# Fitting a helical minibinder to SlmA

An arginine stands out on this face of SlmA, a nucleoid occlusion factor from Sutterella sp. AM11-39. Its charged tip offers a salt bridge, while its long stem extends a hydrophobic patch shared by neighbouring helices. Every structure and outcome here is a computational prediction, not a laboratory measurement.

Target sequence: MNFQTLSRRSLFLRENNMSEETKPARRQYRRTTERRQEILVAVVQLLSDPDSTGVTTKDIARYLGLADGALYRHFSGKAEILQELIGFCDDSFERMFDEINAEAEVTMVTRAMVKARALLLFAEANCGLTRLLTGEALSSEGQQVREAMLACLEKAEKALCSSLQLAVVQREVPNSEDPAVRARLIMSYVQGRWARFVASGFEEKPTADWPQAQAVLFGGLLAS

Starting binder: EDLLDKFLELLDYAYEVGEDGDDYNELFFRILERLLKDSFDDGDNPLYLYFWINLFKALLRRD

Folding the sequences together gives this model.
């Protein structure tokens, strides 16, 4: 989805969400909120360009048609922008995992499989955010941004582990299963596929060969 | 045009394809539908709406 389509849809949604009696509300506060969102979207679009070697505040301002210093009214710098995007990824993963956990008609092993697939689909659908989470765009960034990225990835790994732990508790799998080690192996596979996707210029799809990979990663846990 | 209309069109297509796919595709479509509806109803940051729609599109393109 290109940036022009995203902006048009974003504006429509904001008017619907704020179209009640709040339309004439304080324009300055709304412009600040809208501008922050436009900046976040612009960064995702710039990260999605496989030929881009990085994203500077100058690149962001130029993409949006803003003066070079205009971003500082909304963010303290690039690090804050990247941290907010990582937080968005973290919250999005949490929401997906919560919905998976709420499904009553699936086994705990199935929850883990669906969570792993969701992470692979995330990357295929959101190449710019994937590039961020692989750390490629963070080589020049501060420790806080790297810590936020690692915390996001560790939380996703724990979500996989929790489902596998429940599978043991509910006797879906043998008590000899080590959920933490298996979750780490699954997450390592996911991150490896993310890295290849990014390194290939977003060509090597993370979901390629998933049925075969799933059979190996979850070997001995599936009912057949 | 309308983001909701586009979403409903994607759901109709996913329903047709999902009957030929495995059970995990149908489960994932239900999850994404709920996430998108909740984000729309709650007035979430538009990034969430694009996030869910992009996942729908990726799932639908799976051969």

That arginine is target R95, which pairs with binder D44 and lies against binder L35, Y48 and W52. The binder's helix 2 runs past the target's acidic E99 and E103, while helix 3 covers target F88, F122 and A125. Swaps always refer to the binder, and each design is compared with the template, the best sequence so far.

## Helix 2 and the adjoining loop

The first design is R34F+D38E+F40Y+P46S. Binder R34 forms salt bridges with target E99 and E103, D38 sits near the like charge of E99, F40 has no steady partner, and P46 grazes target Q37. The design ranks far worse, and the binder cannot be placed reliably. Losing the arginine's salt bridges is a plausible cause, though the swaps come together.

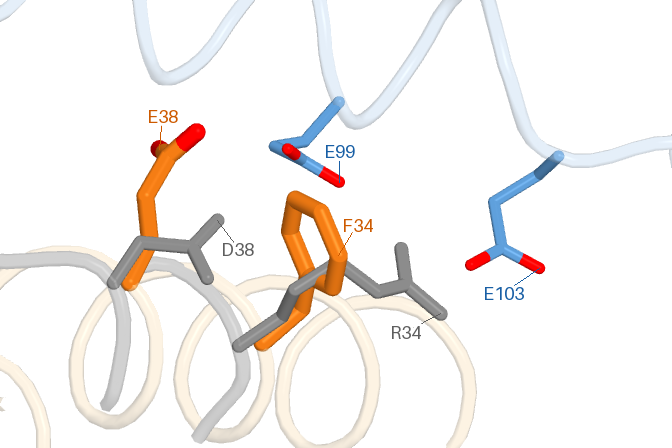
R34F+D38E laid onto the template's pose near target E99 and E103, with old side chains gray, new ones orange and target residues blue. Throughout, dashed lines are the polar contacts of just the one model drawn; the text counts only contacts that most of the models share.

Next comes F40Y alone, replacing the phenylalanine that makes no lasting contact. It outperforms the starting binder in silico and becomes the template. The tyrosine has no steady partner in this model either, so the contacts do not explain the gain.

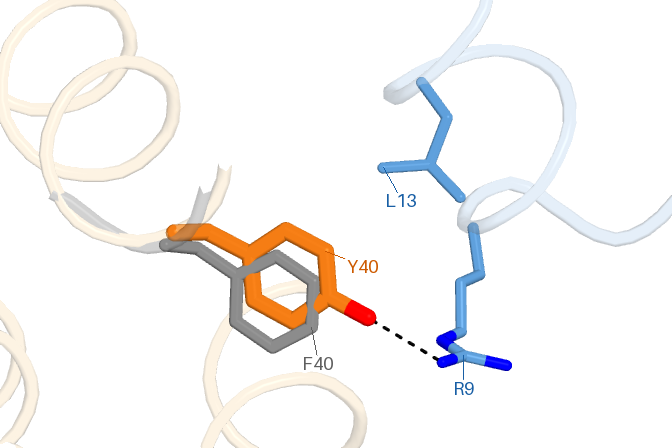
F40Y near target R9 and L13, with the old binder laid onto the new pose.

G43W puts an indole on a loop glycine that has no regular contact with SlmA. The swap is predicted to destabilize the complex and is dropped. W43 reaches target F12, but binder L4 loses that same residue, and contacts along helix 2 are reshuffled. The new packing may merely displace the old, or the loop may need glycine's flexibility.

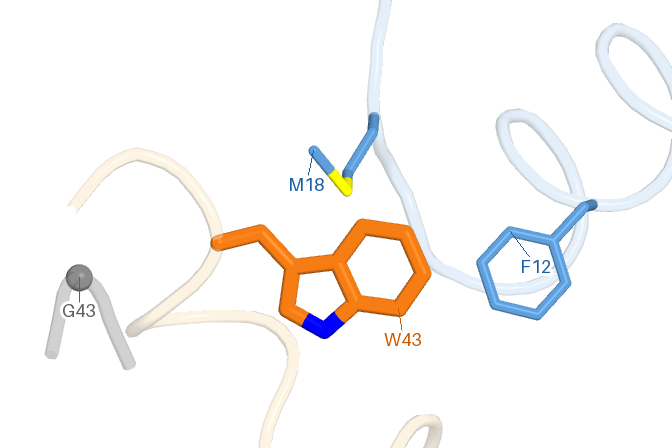
G43W near target F12 and M18, with the old binder laid onto the new pose.

## The hydrophobic faces of helices 2 and 3

F51I changes a helix 3 ring that rests on target F88, S92, F122, N126 and L129. This design ranks better and is carried forward. Isoleucine keeps F122, N126 and L129, while binder N45 picks up target F88 and binder N54 gains a hydrogen bond to target N126. The smaller side chain probably lets its neighbours settle closer.

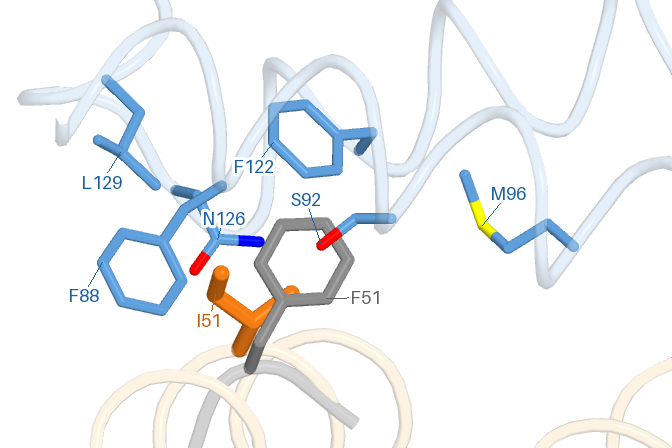
F51I among target F88, S92, M96, F122, N126 and L129.

L8N+F28V+R34E+P46R spans all three helices. In the template, L8 touches target L13, F28 covers target V114, R117 and A118, R34 pairs with target E99, and P46 brushes target Q37. The combination underperforms by a wide margin in silico, with no dependable pose. A glutamate facing E99 should turn attraction into repulsion, although lost hydrophobic bulk could also contribute.

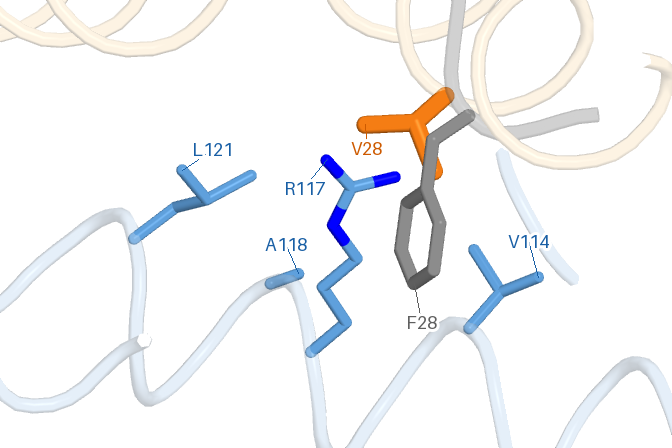
F28V beside target V114, R117, A118 and L121.

L35W enlarges a leucine nestled among target R95, M96 and E99. It ranks far worse, so the leucine stays. No trustworthy placement emerges, which suggests that the indole is too big for the space between those side chains.

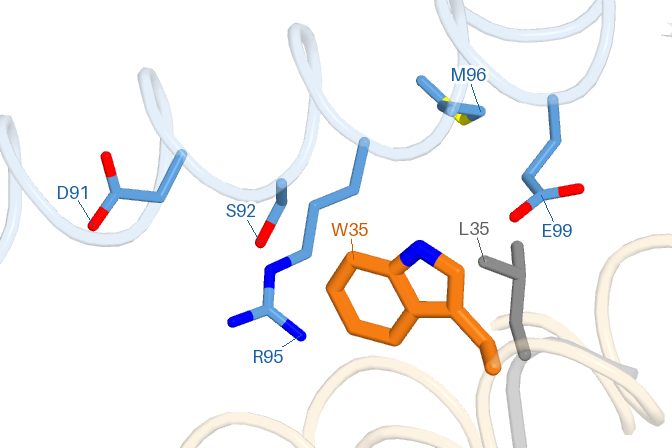
L35W with target D91, S92, R95, M96 and E99.

In L4D+D22T+L55I+A58V, the first two positions have no steady target partner, while L55 meets target L121, F122 and A125, and A58 meets L121 and A125. The set is predicted to stabilize the complex and becomes the template. The binder shifts and both helix 3 residues leave L121, with I55 now on target F122 and A125, and V58 on target E124 and A125. Compact branched side chains may fit well around that small alanine, but no single swap can take the credit.

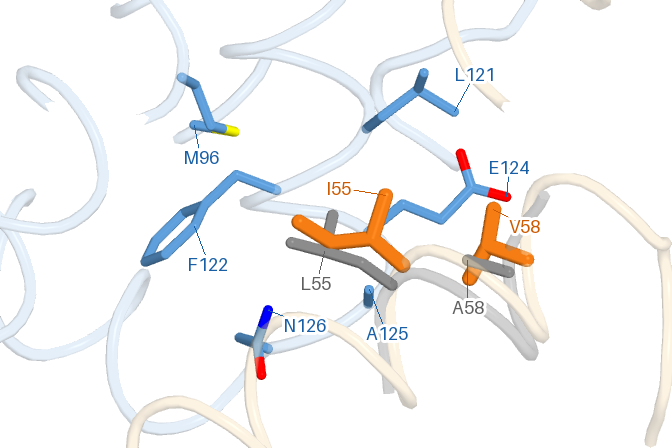
L55I+A58V near target L121, F122, E124 and A125.

## Charges along helix 2

E26K reverses the charge of a residue with no regular target contact. The ranking is essentially unchanged, and the template stands. Although the pose moves, the lysine also finds no partner, which probably explains the indifference.

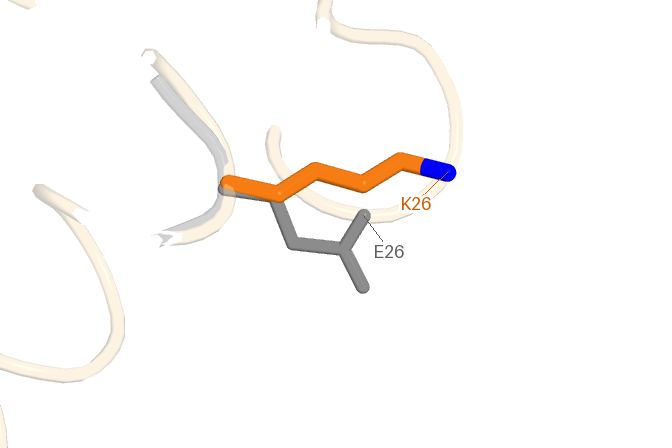
E26K, with no target residue close enough to be drawn.

D38K replaces the aspartate lying near the negative charge of target E99. This design ranks level with the template and is not kept. In a shifted pose, K38 does form a salt bridge with E99. However, binder R34 trades packing against E99 for a hydrogen bond to its backbone, and binder S39 loses a hydrogen bond to target R95. The gains and losses may cancel.

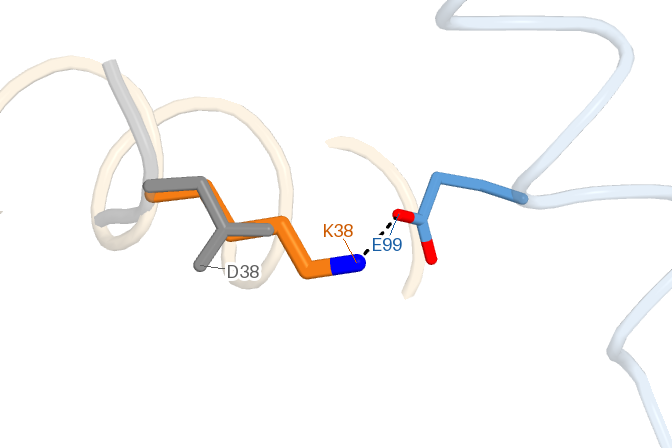
D38K beside target E99.

## Helix 3 and its flanks

F28L+L47I+Y48L+R62Q alters both main contact helices. Binder F28 lies across target V114, R117, A118 and L121, and L47 touches target F88. Binder Y48 contacts target F88, D91 and R95, hydrogen bonding to D91, while R62 has no steady partner. The design outperforms the template in silico and replaces it.

With the binder repositioned, L28 keeps target V114 and R117, I47 adds target L40, and L48 sits on target S92 and R95. Q62 hydrogen bonds to target R117 and T207, and binder I51 now reaches F88 and S92. Trimming the rings may allow closer seating, and a neutral amide should suit R117 better than another arginine, but these effects cannot be separated.

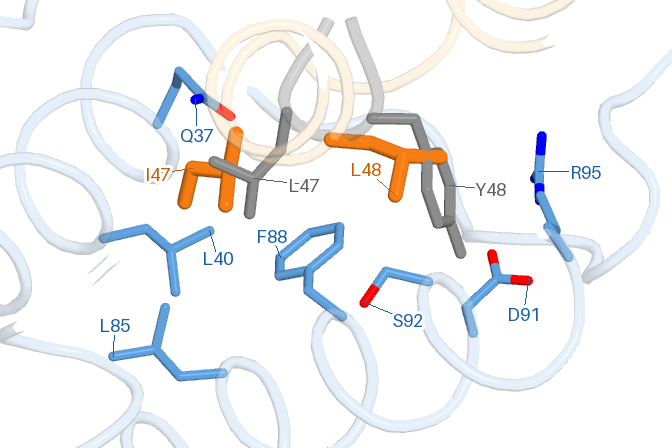
L47I+Y48L near target L40, F88, D91, S92 and R95.

D38E+D44N+F56L+K57E involves the acid near target E99, the loop aspartate paired with target R95, and two helix 3 residues without steady target contacts. It is predicted to destabilize the complex greatly. E38 still faces a like charge, and N44 loses the salt bridge, despite some new packing elsewhere. That broken pair is the most visible suspect, though F56 might also support the binder's own fold.

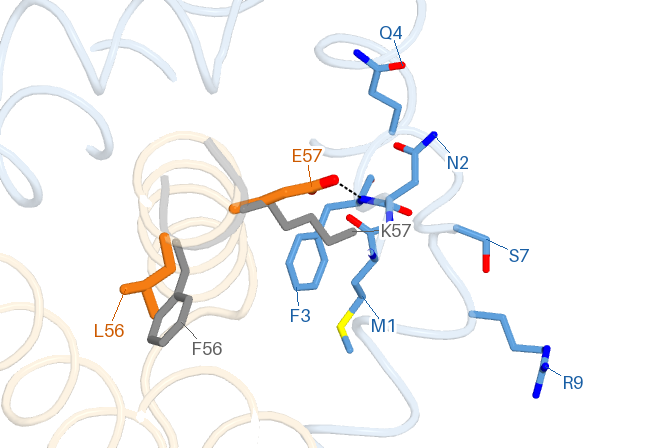
F56L+K57E near target M1, N2, F3, Q4, S7 and R9.

P46L exchanges a proline that leans on target Q37 at the start of helix 3. The ranking hardly moves, and proline is retained. Leucine meets the same glutamine, and a shift brings binder I47 against target V41 and L85. The added contacts apparently bring no net benefit.

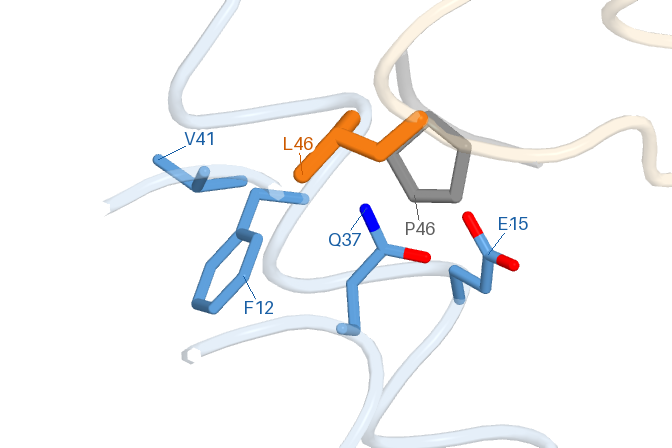
P46L with target F12, E15, Q37 and V41.

E19W+D41T+F56A+L59Y changes peripheral residues. Binder E19 skims target P211, D41 skims target N17, S19 and E20, L59 just reaches target R117 and L121, and F56 has no steady partner. The design ranks far worse. In the altered pose, W19 grazes target R8, T41 hydrogen bonds to target N16, and Y59 settles on R117 and L121, while binder N25 loses its hydrogen bond to R117. That loss or the removal of the F56 ring could be responsible, but neither is isolated.

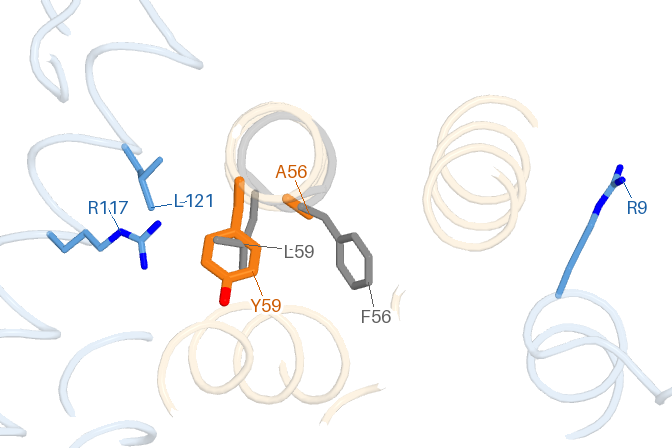
F56A+L59Y near target R9, R117 and L121.

## The packing face of helix 2

Y24L replaces a ring lying on target T110 and V114. The design performs about as well as the template in silico, and tyrosine stays. The binder shifts and leucine only brushes those residues, suggesting that close packing here matters little.

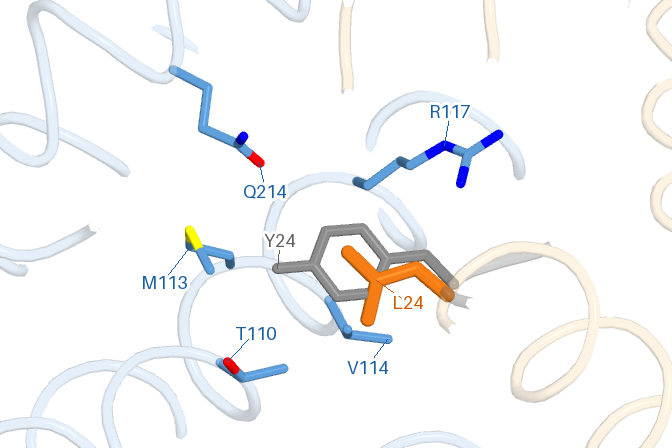
Y24L near target T110, M113, V114 and R117.

L35N puts a polar side chain of similar size in place of the leucine against target R95, M96 and E99. It underperforms heavily in silico. The pose moves, and asparagine makes only glancing contact with these residues. Taken with L35W, this suggests that the methionine and the stems of its charged neighbours select for both size and nonpolar character.

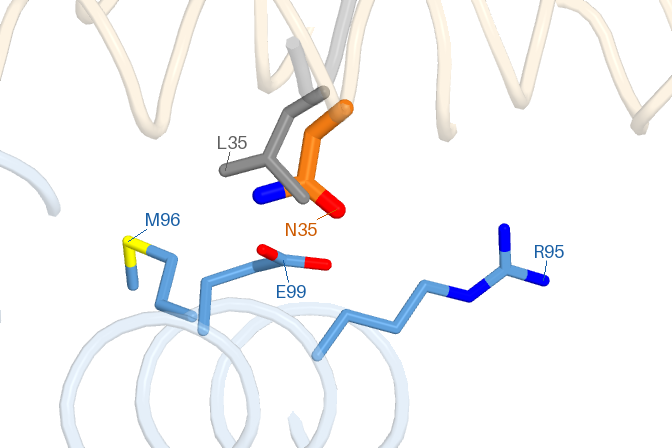
L35N among target R95, M96 and E99.

## The whole interface

The best design overall carries L4D+D22T+F28L+F40Y+L47I+Y48L+F51I+L55I+A58V+R62Q. It ranks far better than the starting binder, and its interface is predicted with confidence. In this model, binder Y40 rests against target R14 and M18.

Final binder: EDLDDKFLELLDYAYEVGEDGTDYNELLFRILERLLKDSYDDGDNPILLYIWINIFKVLLRQD

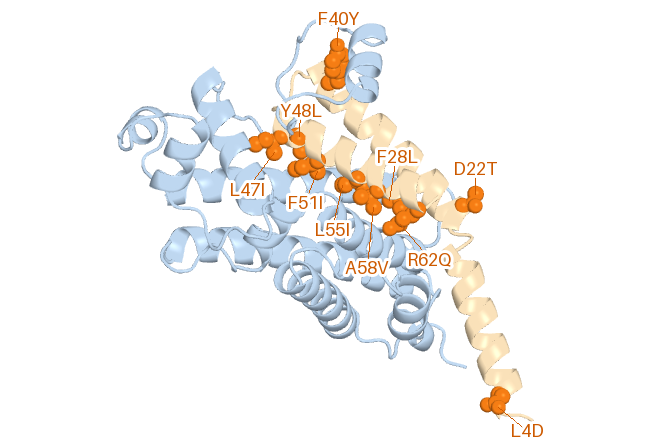
The final complex, with the target pale blue, the binder pale orange and side chains that differ from the start as orange spheres.

The predictions favor a largely aliphatic helix 3, with binder I47, L48, I51, I55 and V58 joining the retained W52 to cover target F88, S92, M96, F122 and A125. Of these, only isoleucine over phenylalanine at position 51 is supported by a single swap. On helix 2, they favor leucine at position 35, with L28 and I31 continuing the nonpolar stripe.

Around this core, the favored design pairs binder R30 and R34 with the target's E99/E103 patch and binder D44 with target R95. Neutral amides at binder positions 25, 54 and 62 supply hydrogen bonds to target R117 and N126. Binder positions 24, 26 and 46 tolerate the single swaps tried, as does 38 with lysine.

The predictions argue most directly against a bulky or polar residue at binder position 35. Replacing binder R34, D44 or F56 also looks risky, although that evidence comes only from combined swaps.